The target was a flavodoxin domain-containing protein from Eubacteriales, and its sequence runs: MEKTLVIYKSNTGFAEKYAKWLSEELNCDLLNYENRNTINWSDYEAVIYGGGIYAGSINGIDWLKSKLPELKNKKVVVYATGAMPADAPETKEAMEKNFTEAEAAQVKSFFLHSGLCYEKMAFKHKLMMKMFCKMLKTKNPQTYQILRLSFDHTSKEALKPLLAYINGNEQRG

The binder was a 65-residue minibinder, which began as: QDEEELKREREEFKKEFEKFIKDMLRAFGLGITEEIIKEMEDIFDEAEELYLEMYKNNLPYYFFF

Modelled complex:
Amino acid sequence: MEKTLVIYKSNTGFAEKYAKWLSEELNCDLLNYENRNTINWSDYEAVIYGGGIYAGSINGIDWLKSKLPELKNKKVVVYATGAMPADAPETKEAMEKNFTEAEAAQVKSFFLHSGLCYEKMAFKHKLMMKMFCKMLKTKNPQTYQILRLSFDHTSKEALKPLLAYINGNEQRG
Amino acid sequence: QDEEELKREREEFKKEFEKFIKDMLRAFGLGITEEIIKEMEDIFDEAEELYLEMYKNNLPYYFFF
């Protein structure tokens, strides 16, 4: 059994929820992004980084990218949580734009459908989301209906491909 | 002191707001036209009023939403 670390950066709790489920299933170490500078990489053979999608970017992903040279001999997985469905064009675009070709050869990424929790958003973020929704009401009513209210579509079933990858010893770029 | 702090906070919020809206528009495939720029300015003015009101009064965010 290879030793695994799960690191998460979560603003409204969804990335954390998935990280906790992963740590239970893998019986592995779990670390909040705030403590990222305490990591001894030599302790781990696999690293899973999870972050929420914020305006097309995965939270904290630049820090993980800066660590990739130190992780070249390890299995590196990223998961992104987002409010839009996995098959939505917006989700596919976000997943494609976070990594260069070289980075995508080193990192295996997964999208995990999650939700929105306006109640847990910082005030500035909540206000900006509400204003964006006002623009969406006429410009993209279908997306407006998805984003207008809080919801939670997290699921342990969504983790199965990630778990199969970690446990299956497959090499993916 | 208080006037300078509010000016600084207003400018920081404006930068954050413009970046967020532009990034969201790009993520959702919506073009940035002159019409959209004007709409962004209108919603920013509304958002700024709400944000500065909360900031000046130190109110929890649940009071506004």
């Amino acid at each position: 059994m290879e030793k695994t670390l799960v690191i998460y950066k979560s603003n409204t709790g969804f990335a954390e929820k998935y990280a906790k489920w992963l740590s239970e299933e893998l019986n592995c170490d779990l670390l909040n992004y705030e403590n990222r500078n305490t990591i001894n990489w030599s302790d781990y053979e696999a690293v899973i980084y999870g972050g929420g999608i914020y305006a097309g970017s995965i939270n904290g992903i630049d820090w993980l990218k800066s660590k990739l040279p130190e992780l070249k001999n390890k299995k590196v997985v990223v998961y992104a949580t987002g409010a839009m469905p996995a098959d939505a064009p917006e989700t596919k675009e976000a997943m494609e734009k976070n990594f260069t070709e070289a980075e995508a050869a080193q990192v295996k990424s997964f999208f995990l459908h999650s939700g929105l929790c306006y109640e847990k958003m910082a005030f500035k973020h909540k206000l900006m989301m509400k204003m964006f929704c006002k623009m969406l009401k006429t410009k993209n009513p279908q997306t407006y209906q998805i984003l207008r209210l809080s919801f939670d579509h997290t699921s342990k079933e969504a983790l199965k491909p990630l778990l199969a990858y970690i446990n299956g010893n497959e090499q993916r770029g | 002191q208080d006037e300078e702090e509010l000016k600084r906070e207003r400018e920081e919020f404006k930068k954050e707001f413009e970046k967020f809206i532009k990034d969201m528009l790009r993520a959702f495939g919506l073009g940035i036209t002159e019409e959209i720029i004007k709409e962004m300015e209108d919603i920013f003015d509304e958002a700024e009023e709400l944000y500065l009101e909360m900031y000046k009064n130190n109110l929890p965010y649940y009071f506004f939403f």

The site was mostly one helical stretch of the target, from Phe123 to Lys139, where Phe, Leu and Met side chains sit among many lysines. Beside it lay a second patch, with Tyr54, Ala55 and Gly56 in a loop and Glu90, Glu93 and Ala94 on a helix. The binder laid two helices over this surface. Its first helix placed Phe13, Phe17, Phe20, Ile21, Met24, Leu25 and Phe28 against the target, its second ran from Ile36 to Met54, and its C-terminal tail reached the target's Phe123. Everything here, structures and outcomes alike, was computed from predicted interfaces, and none of it has been measured.

Each round started from the best design so far. The first round joined Phe20Leu/Phe28Tyr, both on helix 1. Phe20 lay against the target's Tyr54, Ala55, His125, Met128 and Met129, while Phe28 filled a pocket formed by Met84, Glu90, Phe132, Thr143 and Leu147. The pair was predicted to weaken binding by a wide margin, so the starting design stood. The model gave no trustworthy placement for the variant. One likely reason is that Leu20 offered less surface and Tyr28 brought a polar hydroxyl to a largely greasy pocket, but the two effects can't be separated.

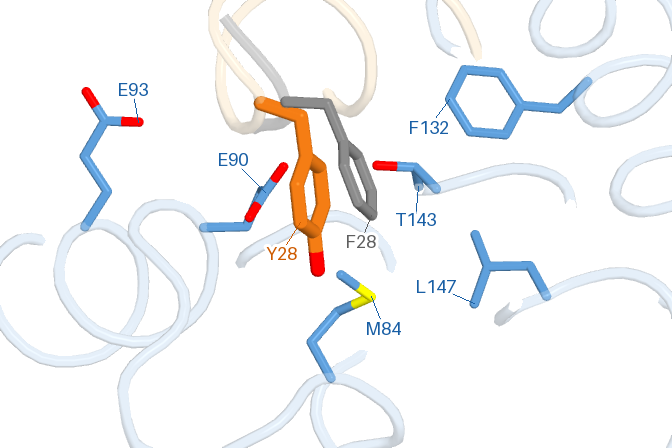
Phe28Tyr laid onto the earlier pose, with the old side chain in gray, the new one in orange and target residues such as Met84, Phe132 and Leu147 in blue. The close-ups each come from a single predicted structure, whose polar contacts are dashed; a bond that most other predictions lack is treated as absent in the text.

The next round was Met24Ile/Tyr61Met. Met24, on helix 1, touched the target's Ala55 and Phe132, and Tyr61, in the tail, touched Phe123. This variant ranked far lower, and again the docking was unresolved. Both replacements were still hydrophobic, so lost greasiness doesn't explain it; a change of shape may have mattered.

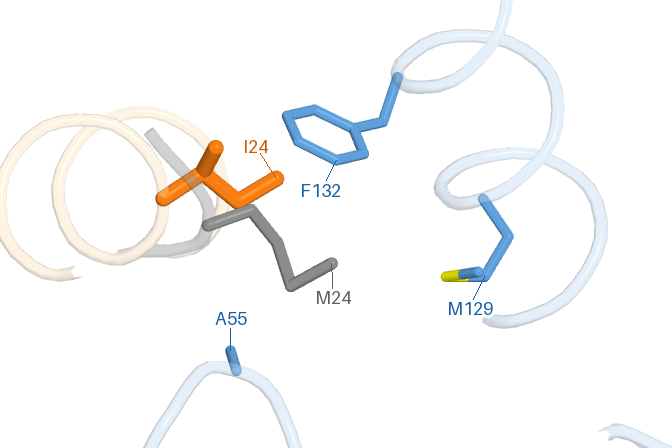
Met24Ile laid onto the earlier pose, near the target's Ala55, Met129 and Phe132.

Then came Ala27Asp/Glu39Arg. Ala27, on helix 1, only grazed the target's Ala55, Gly56, Glu90 and Glu93. Glu39, on helix 2, rested on Met135 and formed a salt bridge with Lys139. The modelled interaction became much weaker, with no dependable pose. Charge is the probable reason: Asp27 faced the target's acids, and Arg39 faced its lysine.

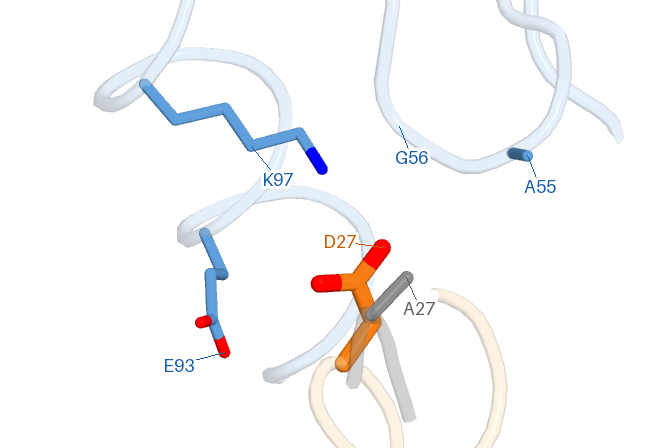
Ala27Asp beside the target's Ala55, Gly56, Glu93 and Lys97.

Both aromatic positions of the first round returned as Phe20Trp/Phe28His, starting from the same contacts with the Tyr54 to Met129 surface and the Phe132 pocket. The prediction put this variant far behind. Its interface could not be placed with confidence. Trp20 was bulkier and His28 more polar than the Phe each replaced, and either could have upset the fit.

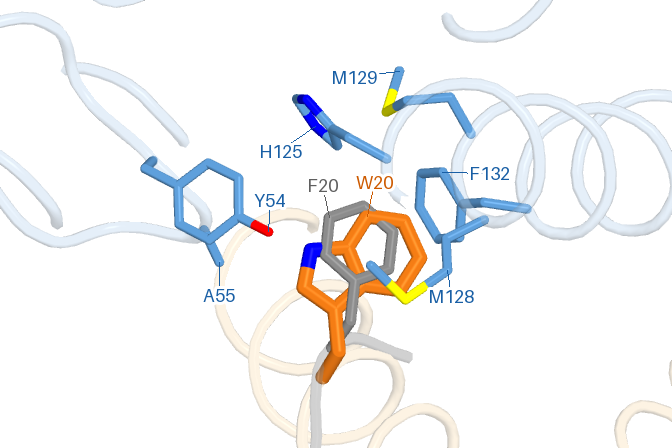
Phe20Trp near the target's Tyr54, Ala55, Met128 and Met129.

Glu16Thr/Ile37Leu followed. Glu16, on helix 1, lay along the target's Lys124 and paired with its charge; Ile37, on helix 2, had no lasting target contact. The variant came out behind, though not drastically. Thr16 still touched Lys124 and gained Met128, while position 37 remained out of contact. The likely cost was the lost salt bridge, since Thr carries no charge.

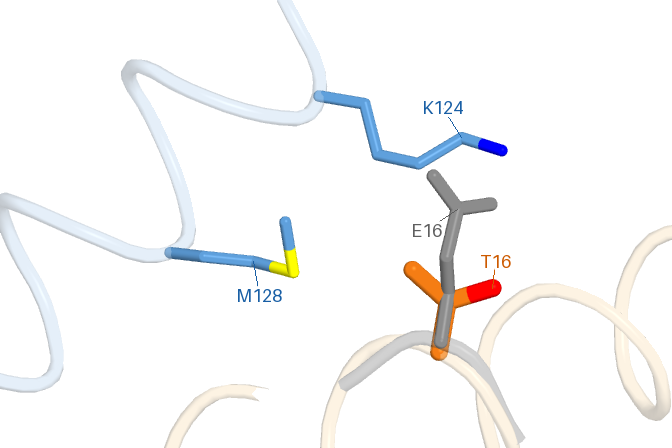
Glu16Thr beside the target's Lys124 and Met128.

Phe17Gly/Phe20Trp was next. Phe17 covered the target's Met128 and Met131, one turn of helix before Phe20 on its own patch. Predicted binding fell sharply, and no reliable arrangement emerged. Gly17 had no side chain with which to cover those methionines, which probably hurt, though Trp20 came along with it.

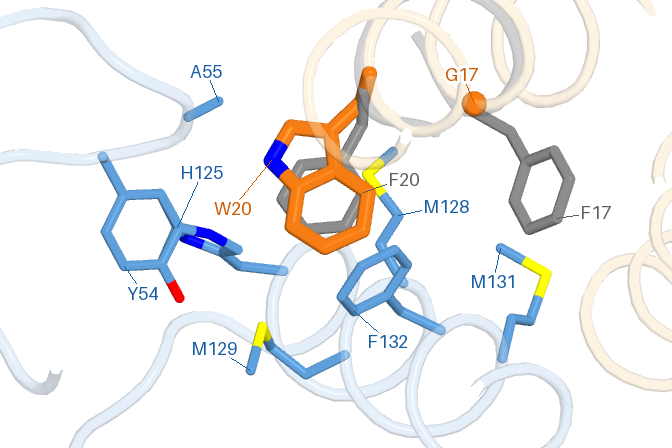
Phe17Gly and Phe20Trp near the target's Ala55, Met128, Met129 and Met131.

In the following round, Phe13Ile/Ala47Arg changed both helices. Phe13 touched the target's Lys124 and Leu127, and Ala47 sat against Leu127 and Met131. The result was a large drop in rank, with the complex left uncertain. Arg47 put a positive charge into a lysine-rich neighbourhood, a plausible source of repulsion.

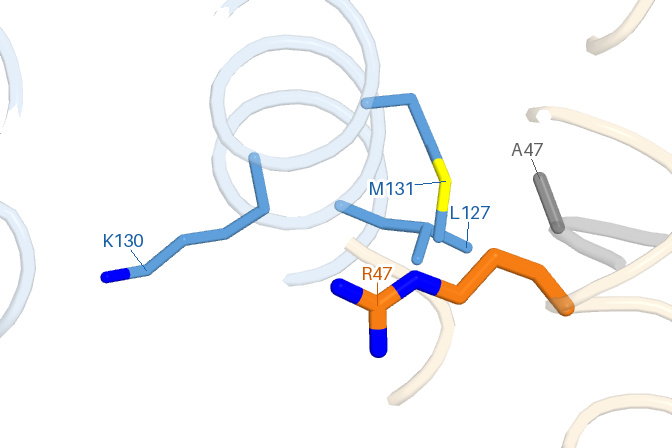
Ala47Arg laid onto the earlier pose, near the target's Leu127, Lys130 and Met131.

Phe28Tyr came back with a new partner, Tyr51Val. Phe28 was still in its pocket by Phe132, and Tyr51, on helix 2, lay over the target's Phe123 and Lys124. This pairing, too, was predicted to bind far more weakly, and its pose was not credible. Val51 lacked the aromatic ring and much of the size of Tyr, so cover over Phe123 may have been lost alongside any effect of Tyr28.

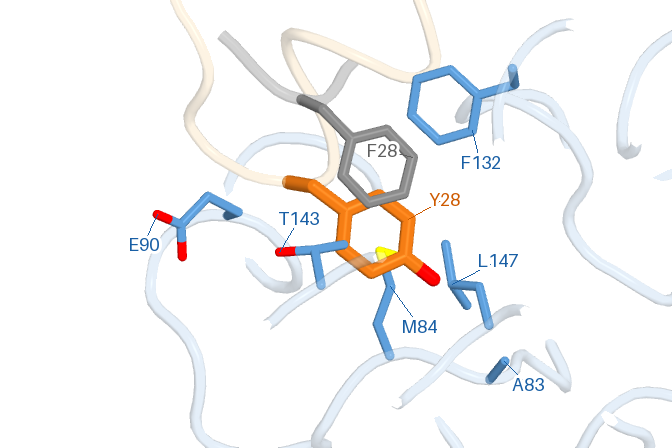
Phe28Tyr near the target's Met84, Glu90, Phe132 and Leu147.

Phe20Trp also returned, now with Leu25Ala. Leu25, on helix 1, bore on the target's Phe132 and Met135. The variant ranked far below the best design so far, and the model could not settle its docking. Ala25 was much smaller than Leu and probably left those two residues poorly covered.

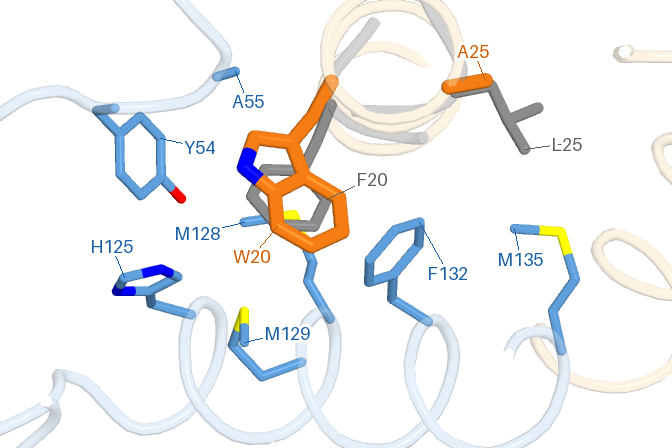
Phe20Trp and Leu25Ala near the target's Tyr54, Met128, Phe132 and Met135.

Leu25Asp/Tyr51Gln tested polar side chains at two positions already described, one against Phe132 and Met135, the other against Phe123 and Lys124. The modelled interaction weakened greatly, again without a firm pose. An acid at position 25 would have sat poorly against a hydrophobic surface, although Gln51 may have contributed.

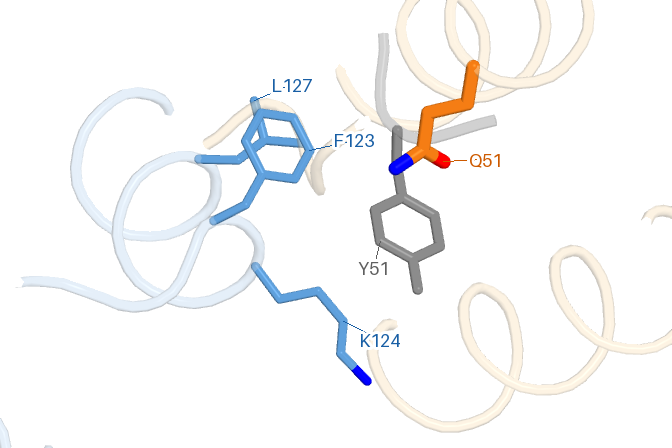
Tyr51Gln laid onto the earlier pose, near the target's Phe123, Lys124 and Leu127.

The next edits were Ile21Met/Ala47Tyr. Ile21, on helix 1, touched the target's Phe132 and Met135; Ala47 had its small contact with Leu127 and Met131. This variant was predicted to strengthen binding and became the best design so far, so both edits were carried forward. Met21 kept the contacts of Ile21, while Tyr47 kept those of Ala47 and added Lys134. Nearby, Glu9 gained a salt bridge with Lys124, though a few other contacts disappeared. The larger, aromatic Tyr47 probably helped by covering more surface, but the edits were not tested apart.

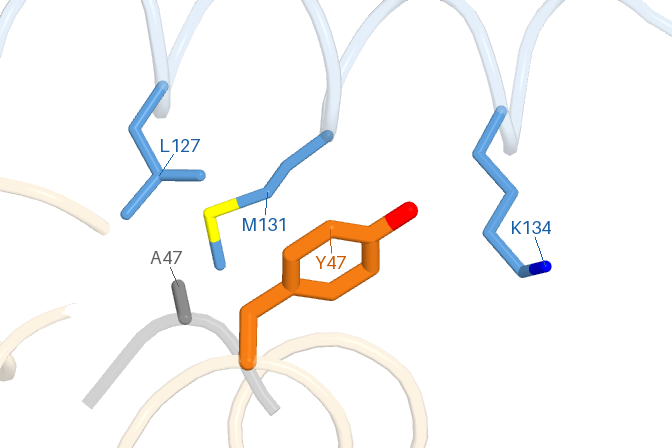
Ala47Tyr against the target's Leu127, Met131 and Lys134.

On that new background, Arg26Glu/Tyr51Ile was tried. Arg26 merely brushed the target's Glu93, and Tyr51 now spanned Phe123, Lys124 and Leu127. The prediction barely moved, and the edits were not kept. Glu26 lost touch with the target, Ile51 made only light contact with Leu127 and Met131, and the Glu9 salt bridge went too. The contacts alone would have suggested a loss, so they don't explain the tie.

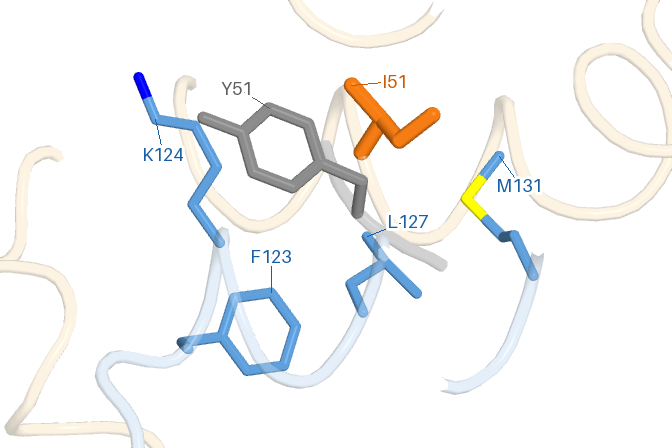
Tyr51Ile near the target's Phe123, Lys124, Leu127 and Met131.

Gln1Pro/Glu39Leu came next. Gln1 was clear of the target, while Glu39 rested on Met135 and paired with Lys139. This variant ranked level with its parent, which stayed in place. Leu39 gave up the salt bridge but still covered both residues, so hydrophobic contact may have made up for the lost charge pair.

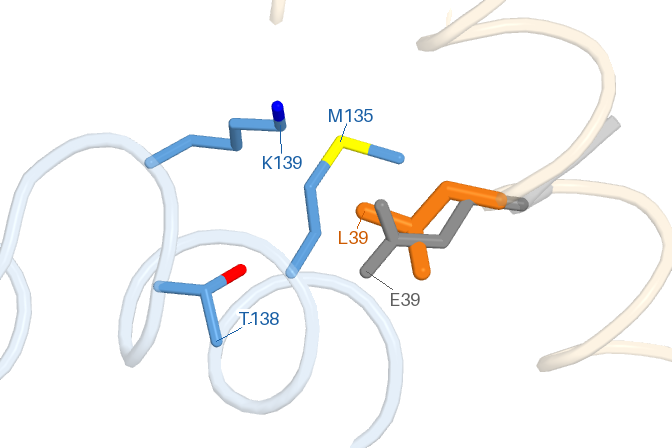
Glu39Leu near the target's Met135, Thr138 and Lys139.

Another round paired Glu16Pro/Phe44Tyr. Glu16 held its salt bridge with the target's Lys124, and Phe44, on helix 2, skimmed Met131. Predicted binding collapsed by a large margin. Pro16 had only a faint contact with Met128, Tyr44 had none, and the salt bridge from Glu9 to Lys124 vanished as well. Loss of negative charge near Lys124 was a probable factor.

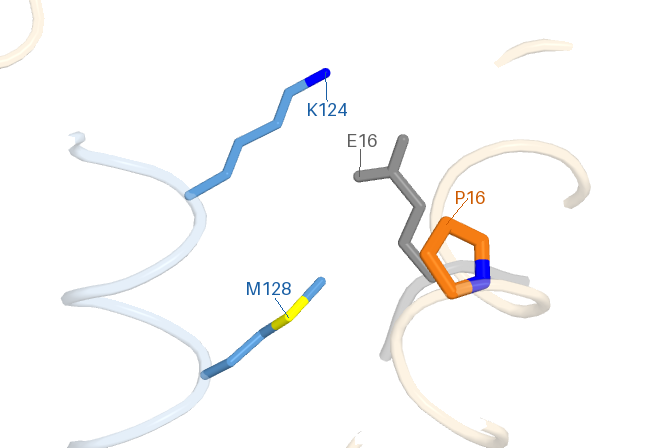
Glu16Pro near the target's Lys124 and Met128.

Position 16 was edited again in Glu16Asp/Phe65Tyr. Phe65, at the very end of the tail, touched the target's Lys126, Leu127 and Lys130. The outcome was essentially unchanged, and neither edit was adopted. Asp16 kept the salt bridge with Lys124, as its matching charge would allow, whereas Tyr65 swung clear of the target at no evident predicted cost.

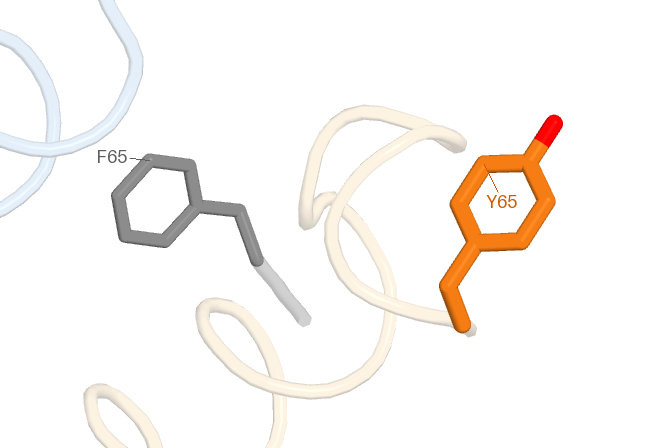
Phe65Tyr with the old binder laid onto the new pose, where no target residue is close enough to be drawn.

Phe28Gln/Leu30Asn then altered the end of helix 1 and the loop after it. Phe28 occupied the pocket by Phe132, and Leu30 just reached the target's Leu136 and Lys139. The variant drew even with the best design so far, which was retained. Gln28 kept only Glu90, now with a hydrogen bond, and Asn30 lost its contact. That polar bond may have offset some of the lost packing.

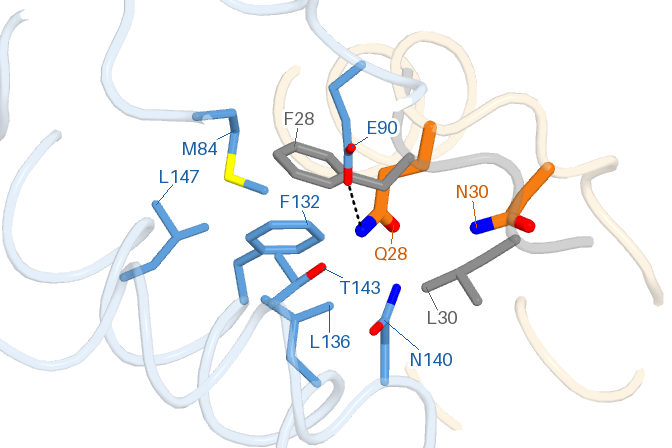
Phe28Gln and Leu30Asn near the target's Met84, Glu90, Phe132 and Leu136.

Ala27Leu/Phe64Gln followed. Ala27 still only grazed the second patch, and Phe64, in the tail, had no steady contact. This variant came out ahead in the prediction, and both edits were carried forward. Leu27 now lay firmly against the target's Gly56, Glu90, Glu93 and Ala94, while Gln64 just met Lys130. The tail also shifted, with Phe63 gaining Phe123 and Tyr61 losing it. The larger Leu27 probably filled space that Ala had left open, though Gln64 was not tested separately.

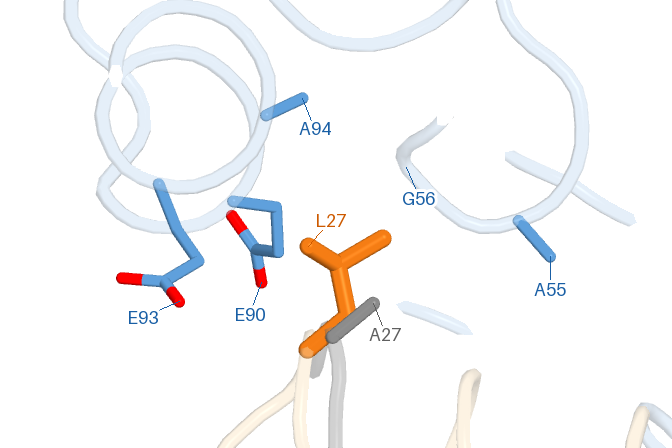
Ala27Leu against the target's Gly56, Glu90, Glu93 and Ala94.

Helix 2 was changed next, by Ile36Leu/Tyr51Glu. Ile36 lay on the target's Met135 and Lys139, and Tyr51 on Phe123, Lys124 and Leu127. The variant was predicted to be a far weaker binder. Leu36 kept only Lys139, and Glu51 had slight contact with Phe123 and Leu127. A charged side chain was probably a poor substitute for an aromatic one beside those hydrophobic residues.

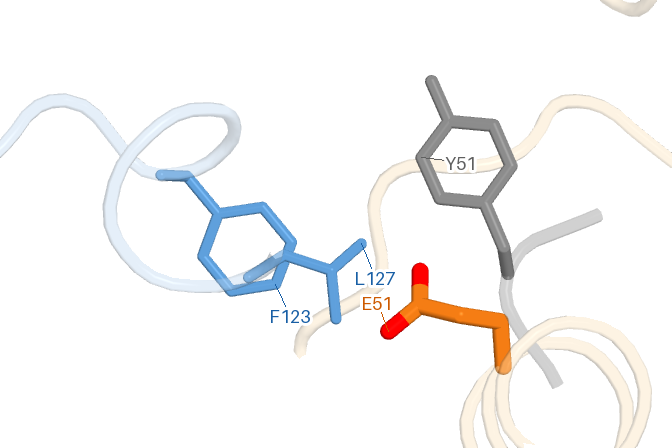
Tyr51Glu with the old binder laid onto the new pose, near the target's Phe123 and Leu127.

Asp23Lys/Ile36Thr was the last round. Asp23, on helix 1, skimmed the target's Ala55, and Ile36 again covered Met135 and Lys139. The ranking hardly changed, so the parent held. Lys23 gained a fuller contact with Ala55, while Thr36 kept Lys139 but lost Met135. Those small shifts may have balanced out.

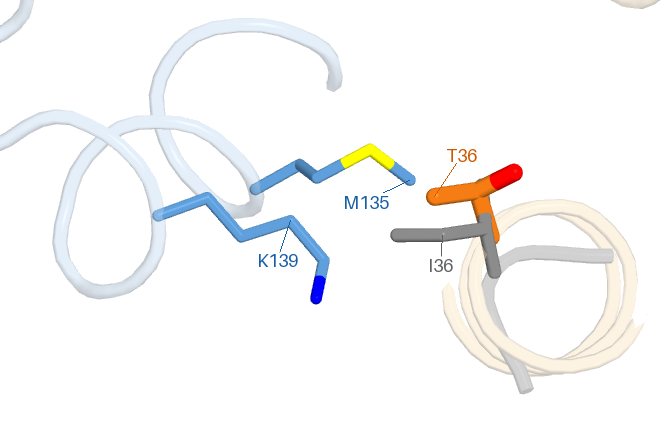
Ile36Thr near the target's Met135 and Lys139.

The overall best was therefore the starting design plus Ile21Met, Ala47Tyr, Ala27Leu and Phe64Gln, and it was predicted to bind better than the start: QDEEELKREREEFKKEFEKFMKDMLRLFGLGITEEIIKEMEDIFDEYEELYLEMYKNNLPYYFQF

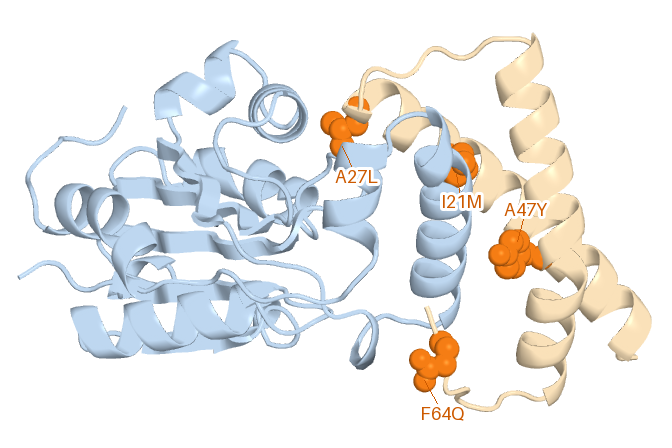
The whole final complex, with the target in pale blue, the binder in pale orange and the side chains that differ from the start shown as orange spheres.

What did this target want from a binder? The predictions favored a broad hydrophobic face on helix 1. Phe13, Phe17, Phe20, Met24 and Leu25 covered the target from Lys124 to Met135, and every edit tried at those positions sat in a variant that fell far behind, though always with a partner. Position 28 was less clear: Tyr and His appeared in failing pairs, yet Gln, tried on a later background, held level.

At position 27, a larger hydrophobic side chain looked better than a small one, and an acid near the target's Glu90 and Glu93 looked unwise. At position 47, a large aromatic was favored over Ala, and a positive charge beside the lysines was best avoided. Both gains came in pairs, so some doubt remains.

Near the target's Lys124, the predictions favored an acid at position 16: Asp held level, while Thr and Pro appeared in losing pairs. Position 39 tolerated Leu as well as Glu, but Arg came with a large loss. Tyr was the safest choice at position 51, where only Ile held level. Positions 36 and 65 showed some tolerance, to Thr and Tyr respectively. In short, the predictions favored large hydrophobic side chains over the Phe, Leu and Met surface, acids near its lysines, and no added charge that matches the target's own.